# Substitutions in a minibinder designed against lysozyme

The starting design was an 89-residue minibinder that lay against lysozyme with three helices.

Target sequence: MMRISEKGITLIKEFEGCSLTAYPDPGTGGDPWTIGYGWTHSVDGKPVKPGMMIDEATAERLLNTGLVGYENDVSRLVKVKLTQGQFDALVSFAYNLGARTLSSSTLLRKLNAGDYAGAADEFLRWNKAGGKVLNGLTRRREAERALFLS

Starting sequence: MSKKVLQKLLFAVDEILEKAKDEEPDIRELLKIPFHILQRALQRPDVDAEKVLKNVEIVVEPYSKVPKAKEFMKTLKKVFKEVLKKDKD

The predicted pose of the binder on its target:
Amino acid sequence: MMRISEKGITLIKEFEGCSLTAYPDPGTGGDPWTIGYGWTHSVDGKPVKPGMMIDEATAERLLNTGLVGYENDVSRLVKVKLTQGQFDALVSFAYNLGARTLSSSTLLRKLNAGDYAGAADEFLRWNKAGGKVLNGLTRRREAERALFLS
Amino acid sequence: MSKKVLQKLLFAVDEILEKAKDEEPDIRELLKIPFHILQRALQRPDVDAEKVLKNVEIVVEPYSKVPKAKEFMKTLKKVFKEVLKKDKD
Repeated sequence: MMRISEKGITLIKEFEGCSLTAYPDPGTGGDPWTIGYGWTHSVDGKPVKPGMMIDEATAERLLNTGLVGYENDVSRLVKVKLTQGQFDALVSFAYNLGARTLSSSTLLRKLNAGDYAGAADEFLRWNKAGGKVLNGLTRRREAERALFLS
Repeated sequence: MSKKVLQKLLFAVDEILEKAKDEEPDIRELLKIPFHILQRALQRPDVDAEKVLKNVEIVVEPYSKVPKAKEFMKTLKKVFKEVLKKDKD
């Protein structure tokens, strides 16, 4: 079973915001409350609630725990052999955009057809929100493609 | 309130983040939070833009105590107010 490497975690941390204090869910304005790098589940047996605080080490531990599902999703969806960098890039992609997005993507289709170079280029297409290109998404997709090709 | 307001805010945050990315590491890290919040909110089918904006303010408020962040936080709040005002007009 493949697991994300430190390079992949570093890439995710570079682009994900981290909050050491709990905040309400960005979409609902309430539950589920969020902490760390987007964590919404229990922290050491306690639900995330207003006023909860964690340290950086805990935030990273929660990130590693939260990545397991995405690692499993990538392993389930991909039907070809992957290098470590390819796996890391795909986990980062799924983490940012969702495993469902990866599942239905031309990126995955090309990858599973053995077209690694085409799949790498497909990362670059996922740089929009609301039909407009964002610098932050472009930089993230470029970093993911570079990791995929490394 | 429509997703267009959230899109406009995300575009503004993206521009501010781009200007800060290499020159002020502490501010760059702070700006990732509003970017993340807005990007994730736009991925959802049903989102309350007013609540999302309030959450952005809640999340970034503790960082307003960082001296370098105070002026930047004022700019961010001004941008949010301008975007919200234009959408209602």

Helix 1 ran along target residues Gly130 to Arg139. Helix 2 reached from target Glu14 and Glu16 to Asn96 and Leu137, while helix 3 and the loop before it met the target loop around Tyr23 and Pro26.

All structures and changes in binding described here were computed, not measured. Each mutant was built on and compared with the best design so far, called the reference. Substituted positions always belong to the binder.

## 1. Positions 32 and 62

The first mutant combined Lys32 to Glu with Pro62 to Leu. Lys32, in helix 2, had hydrogen-bonded to the backbone of target Glu14; Pro62, in helix 3, had no steady contact. The pair was predicted to weaken binding greatly. Glu32 lost that bond and rested on target Phe15, while Leu62 met target Thr21. A negative charge near target Glu14 and Glu16 may have been repelled.

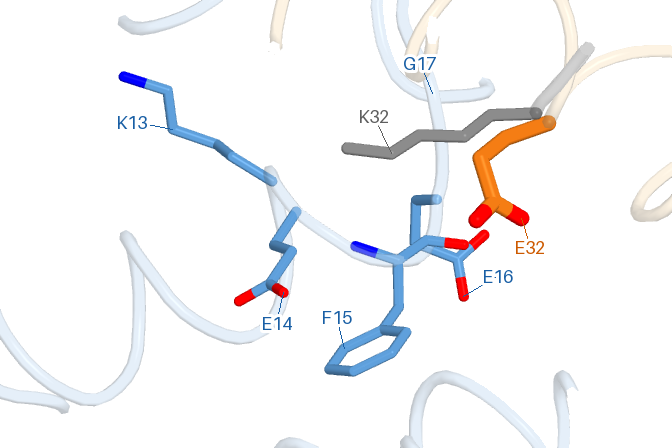
Lys32 to Glu beside target Glu14 to Gly17, with the old side chain gray, the new one orange and target residues blue. The close-ups each come from a single predicted structure, whose polar contacts are dashed; the description keeps to bonds found in a majority of the models.

## 2. Positions 11, 18 and 55

The substitutions were Phe11 to Ile, Glu18 to Lys and Asn55 to Glu. In helix 1, Phe11 had touched target Lys132 and Leu134, and Glu18 had formed a salt bridge with target Arg139. Asn55, in helix 3, had bonded to the backbone of target Asp25. Predicted affinity fell. The Leu134 contact and both polar interactions disappeared, and like charges facing Arg139 and Asp25 probably contributed.

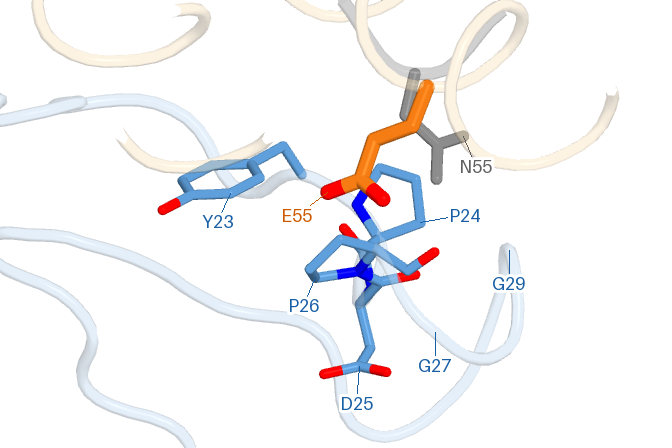
Asn55 to Glu beside target Tyr23 to Gly27.

## 3. Positions 35 and 41

Helix 2 received Phe35 to Gln and Ala41 to Val. Phe35 had lain against target Leu134, Gly136 and Leu137, whereas Ala41 only grazed target Pro26. The mutant was expected to reduce affinity. Gln35 made no steady contact, binder Gln39 and Arg40 lost their hydrogen bonds, and Val41 remained peripheral. A polar amide presumably covered the two leucines poorly.

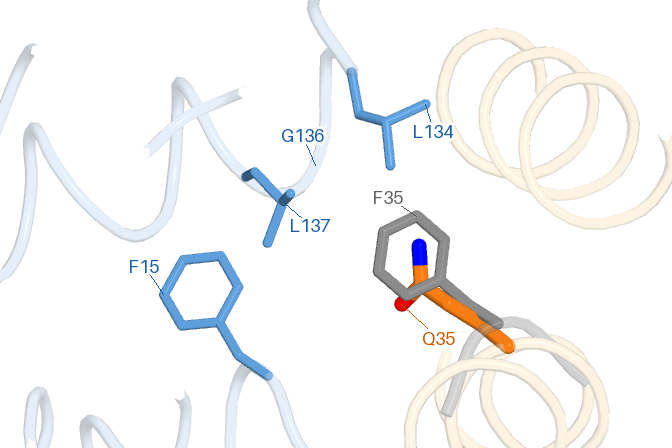
Phe35 to Gln with target Leu134, Gly136 and Leu137.

## 4. Positions 52 and 59

In helix 3, Val52 to Glu accompanied Val59 to Glu. Val52 had brushed target Pro26 and Gly27, and Val59 had rested on target Tyr23. These changes were predicted to be severely damaging, and no reliable bound arrangement emerged. Burying carboxylates against a largely nonpolar loop may have been too costly.

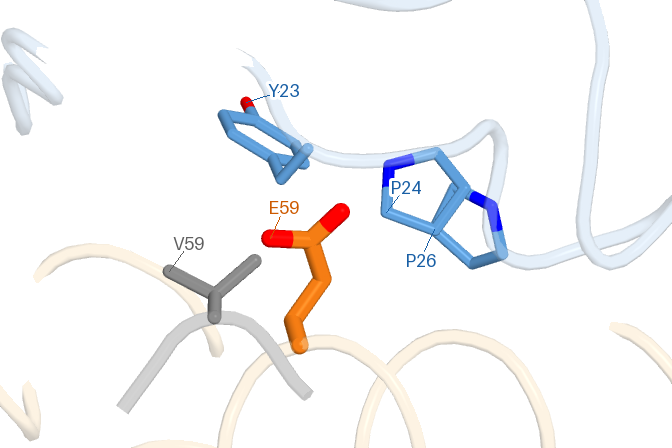
Val59 to Glu with target Tyr23, Pro24 and Pro26.

## 5. Positions 7 and 55

This mutant paired Gln7 to Ala with Asn55 to Phe. Gln7, in helix 1, had touched target Gly130; Asn55 had contacted target Pro24, Gly29 and the Asp25 backbone. The pair was predicted to be tolerated, with little net change, and was not adopted. Ala7 scarcely reached Gly130. Phe55 lay on target Tyr23 and Pro24, where ring packing may have offset the lost hydrogen bond.

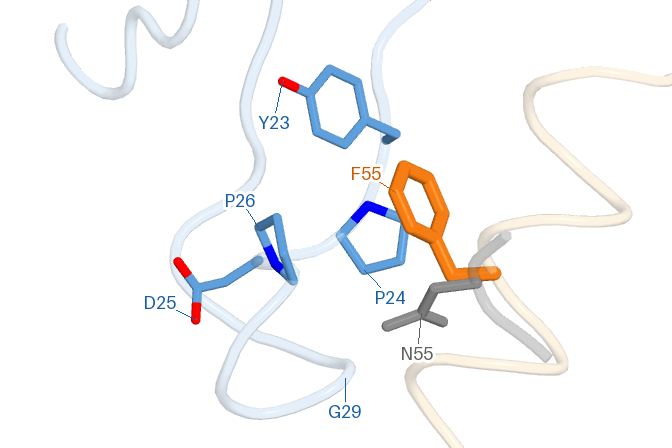
Asn55 to Phe beside target Tyr23 to Pro26.

## 6. Positions 14, 35 and 40

Asp14 to Thr, Phe35 to Asn and Arg40 to Leu were made together. Asp14, in helix 1, had hydrogen-bonded to target Asn135 and Gly136, next to the leucines covered by Phe35. Arg40, in helix 2, had bonded to the backbone of target Tyr95. Predicted affinity fell sharply, and the binder could not be placed with confidence. With several anchors altered at once, no single cause could be assigned.

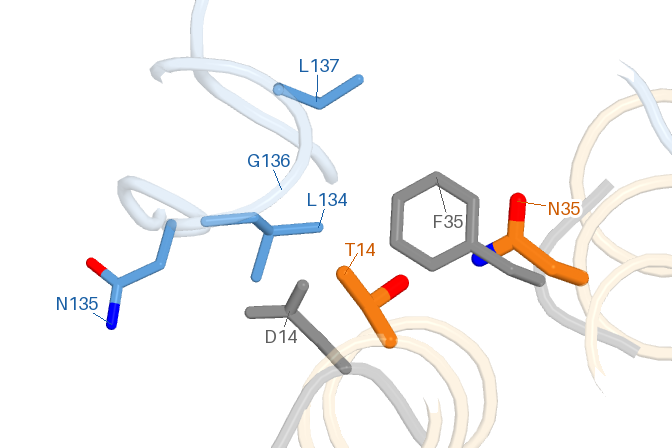
Asp14 to Thr and Phe35 to Asn with target Leu134 to Leu137.

## 7. Positions 41 and 47

Ala41 to Gly was combined with Val47 to Pro, in the loop after helix 2. The old residues had only skimmed target Pro26 and Gly27, respectively. The substitutions were predicted to weaken binding. Pro47 had no steady contact, and binder Gln39 left target Leu137. These small differences explained little, although glycine may have destabilized the helix.

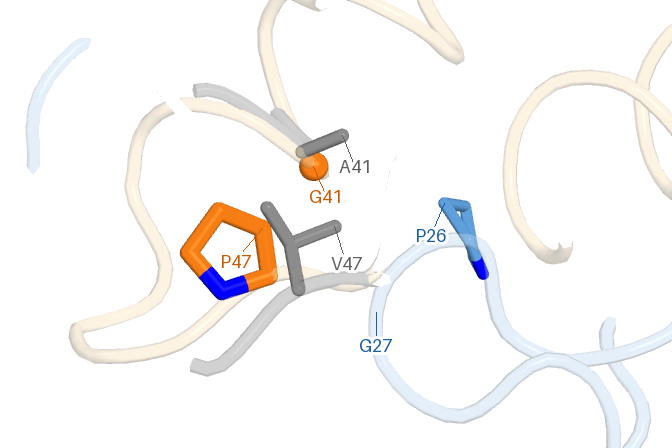
Ala41 to Gly and Val47 to Pro near target Pro26 and Gly27.

## 8. Positions 29, 40 and 43

Helix 2 received Glu29 to Asn, Arg40 to Gln and Gln43 to Met. Glu29 had lacked steady contacts, Arg40 had bonded to the target Tyr95 backbone, and Gln43 had grazed target Asn96 and Leu97. The combination was expected to enhance affinity and became the reference. Asn29 and Gln40 hydrogen-bonded to the backbones of target Cys18 and Asn96, respectively, and Met43 settled on Leu97. Amides suit exposed backbone and methionine suits leucine, so any of the three could have helped.

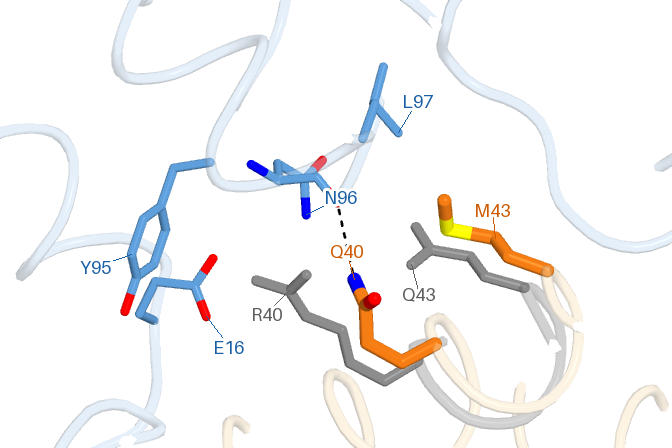
Arg40 to Gln and Gln43 to Met with target Tyr95, Asn96 and Leu97.

## 9. Positions 32, 39 and 52

The substitutions were Lys32 to Arg, Gln39 to Leu and Val52 to Thr. Lys32 had bonded to the target Glu14 backbone, Gln39 had bonded to target Asn96 from helix 2, and Val52 had brushed target Pro26. Predicted affinity declined. Arg32 added a salt bridge with Glu14 and Thr52 bonded to the Pro26 backbone, but Leu39 could not bond to Asn96, and binder Gln40 and Met43 lost their contacts. The losses around Asn96 apparently outweighed the gains.

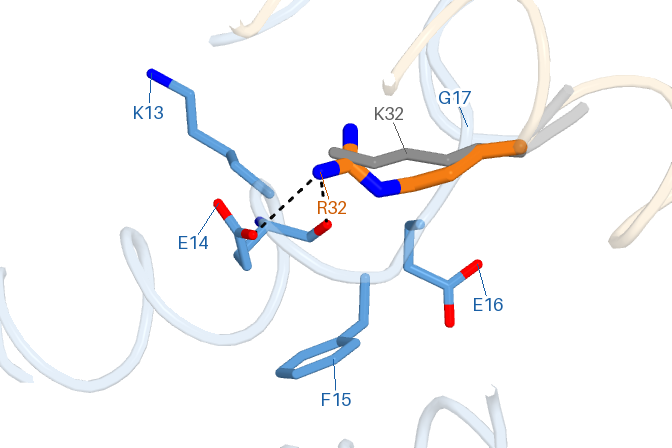
Lys32 to Arg beside target Glu14 to Gly17.

## 10. Positions 35, 44 and 55

This mutant carried Phe35 to Asp, Arg44 to Gly and Asn55 to Ser. Phe35 had covered target Leu134 and Leu137, loop residue Arg44 had formed a salt bridge with target Asp25, and Asn55 had bonded to the backbone of target Pro24 and Asp25. The set was predicted to be damaging. Ser55 kept the Pro24 bond, but Asp35 and Gly44 made no steady contact. Losing both nonpolar cover and a charge pair was the likely cost.

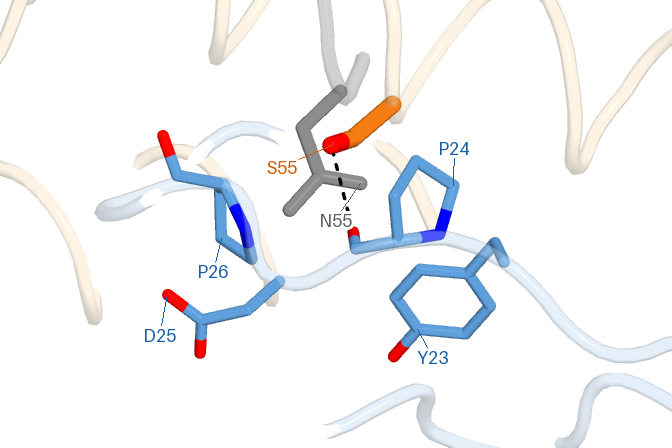
Asn55 to Ser beside target Tyr23 to Pro26.

## 11. Positions 42 and 51

Leu42 to Tyr, in helix 2, accompanied Lys51 to Ala, in helix 3. Leu42 had hardly reached target Ala129, and Lys51 had touched target Thr28 and Gly29. The pair was predicted to strengthen binding and was carried forward. Tyr42 lay against target Ala129 and Gly130 and bonded to the latter's backbone, while binder Phe11 gained target Ala129 and Val133. Ala51 only skimmed target Pro26, so the longer reach of tyrosine seemed the likelier explanation.

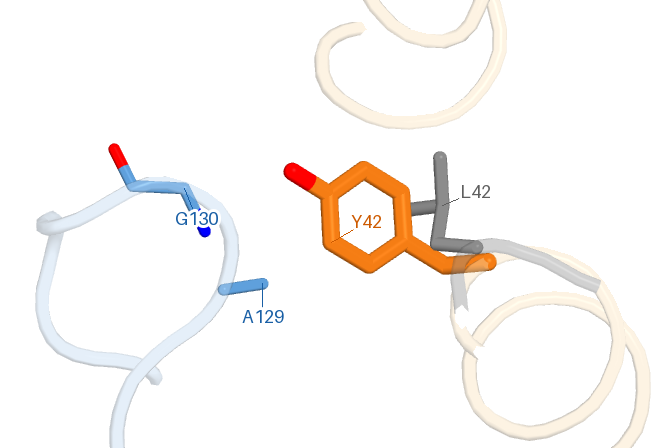
Leu42 to Tyr with target Ala129 and Gly130.

## 12. Positions 7 and 11

Helix 1 received Gln7 to Leu and Phe11 to Val. Gln7 had bonded to the target Ala129 backbone, and Phe11 had spanned target Ala129 and Lys132 to Leu134. Predicted affinity was essentially unchanged, so the reference stood. Val11 retained only Lys132, while Leu7 covered target Ala129, Gly130 and Lys132, perhaps compensating for the missing ring.

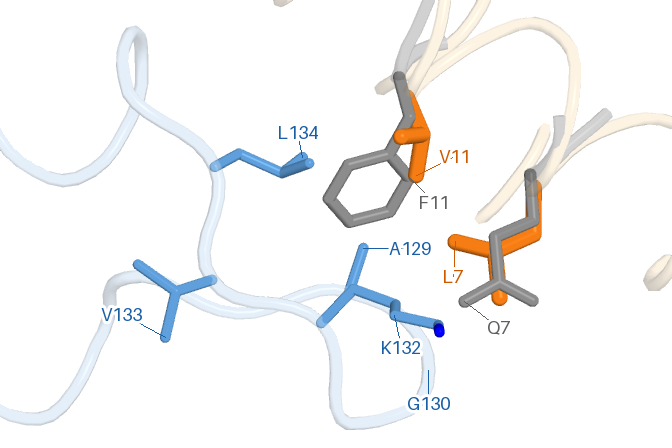
Phe11 to Val and Gln7 to Leu with target Ala129, Gly130 and Lys132 to Leu134.

## 13. Positions 10, 14 and 55

Leu10 to Met, Asp14 to Lys and Asn55 to Ala were combined. Leu10 had touched target Leu134 from helix 1, Asp14 had bonded to the backbone of target Asn135 and Gly136, and Asn55 to that of target Pro24. The mutant was expected to reduce affinity drastically and gave no trustworthy complex. Lysine cannot accept hydrogen bonds as aspartate does, a plausible cause, though not an isolated one.

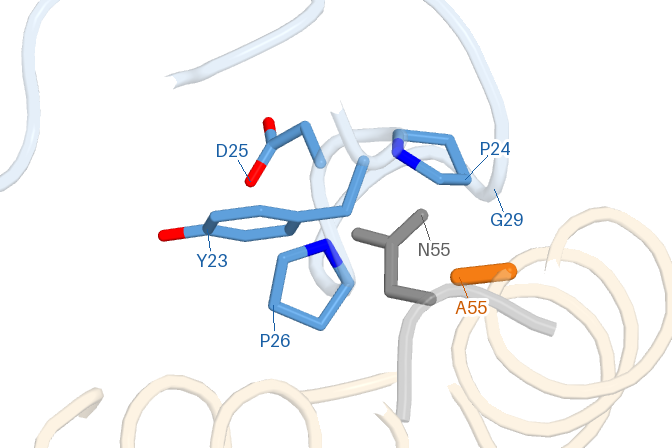
Asn55 to Ala beside target Tyr23 to Pro26.

## 14. Positions 7 and 21

Gln7 to Leu returned, now with Lys21 to Tyr, also in helix 1. Gln7 had bonded to the target Ala129 backbone, whereas Lys21 had no steady partner. Predicted affinity rose, and the mutant became the reference. Leu7 rested on target Ala129 and Gly130, and Tyr21 on target Arg139, although binder Tyr42 lost its hydrogen bond. Aromatic rings pair well with arginine, but either substitution could have supplied the gain.

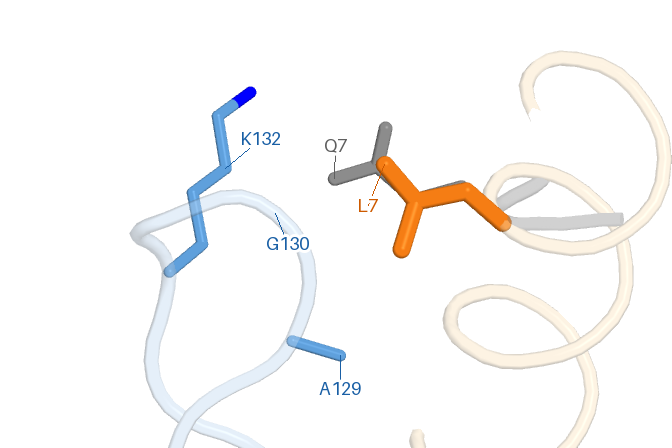
Gln7 to Leu with target Ala129, Gly130 and Lys132.

## 15. Positions 14 and 35

Asp14 to Leu was paired with Phe35 to Met. Both old residues had engaged target Leu134 to Leu137, Asp14 through hydrogen bonds and packing, Phe35 through its ring. The pair was predicted to weaken binding severely, leaving the binder's placement uncertain. Leucine probably left target backbone amides without a partner, and flexible methionine may have replaced the ring poorly.

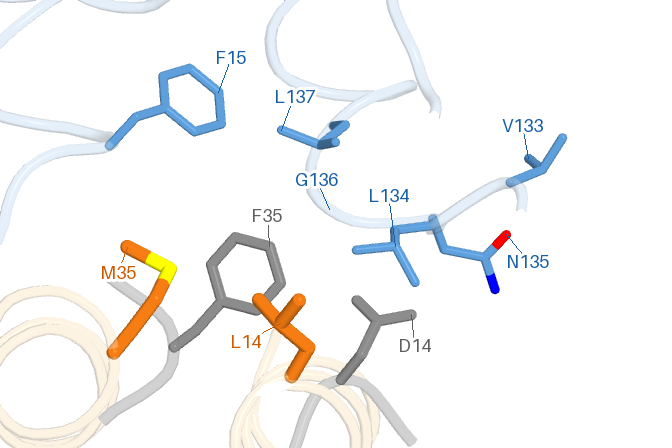
Asp14 to Leu and Phe35 to Met with target Val133 to Leu137.

## 16. Positions 36 and 58

The substitutions were His36 to Arg and Ile58 to Val. His36, in helix 2, had bonded to target Glu16 and touched target Gly17; Ile58, in helix 3, had rested on target Tyr23. The mutant was expected to reduce affinity. Arg36 formed a salt bridge with Glu16 but left Gly17, and the shorter Val58 lost Tyr23. The new charge pair apparently did not repay the lost packing.

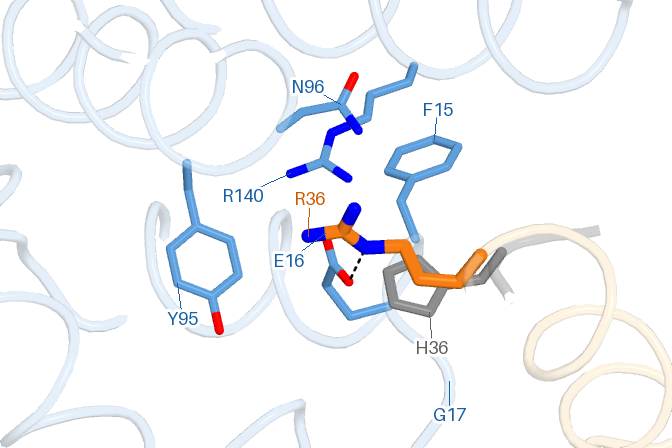
His36 to Arg with target Phe15, Glu16 and Gly17.

## The resulting design

Mutant 14 was the best overall, with a confidently modelled interface and much stronger predicted binding than the starting design. It carried Gln7 to Leu, Lys21 to Tyr, Glu29 to Asn, Arg40 to Gln, Leu42 to Tyr, Gln43 to Met and Lys51 to Ala, although Asn29 no longer made a steady contact.

Final sequence: MSKKVLLKLLFAVDEILEKAYDEEPDIRNLLKIPFHILQQAYMRPDVDAEAVLKNVEIVVEPYSKVPKAKEFMKTLKKVFKEVLKKDKD

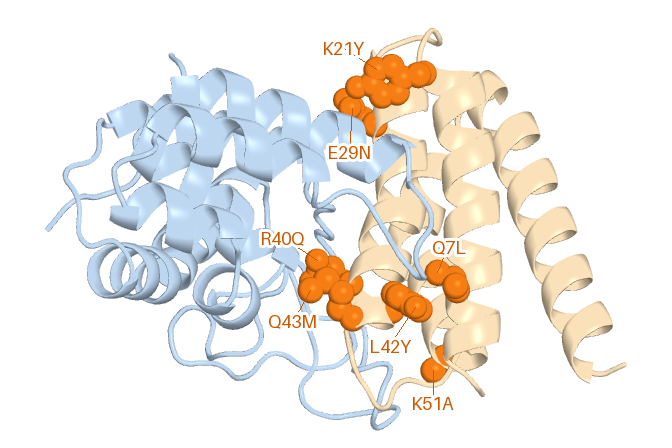
The final complex, with the target pale blue, the binder pale orange and side chains that differ from the start as orange spheres.

## What the predictions favored

Because substitutions came in groups, preferences at individual positions remained inferences. The clearest pattern lay at target Leu134 to Leu137, where the predictions favored a short hydrogen-bond acceptor, binder Asp14, beside an aromatic ring, binder Phe35. Every mutant replacing either had lower predicted affinity, and none lacking Asp14 could be placed confidently.

Around this core, they favored bulky binder residues (Leu7, Phe11 and Tyr42) over target Ala129 to Leu134, and binder Glu18 and Tyr21 against target Arg139. Target Asn96 and Leu97 suited the binder's Gln39 and Gln40 amides and nonpolar Met43. Binder Lys32 and His36 served target Glu14 and Glu16, and binder Arg44 paired with target Asp25. Along target Tyr23 to Pro26, the favored binder residues were nonpolar Val52, Ile58 and Val59, with Asn55 bonding to the backbone, though phenylalanine appeared tolerated there.

The predictions disfavored acidic residues facing target Glu14 or the Tyr23 loop, a positive charge facing target Arg139, and new salt bridges gained at the expense of existing packing and hydrogen bonds.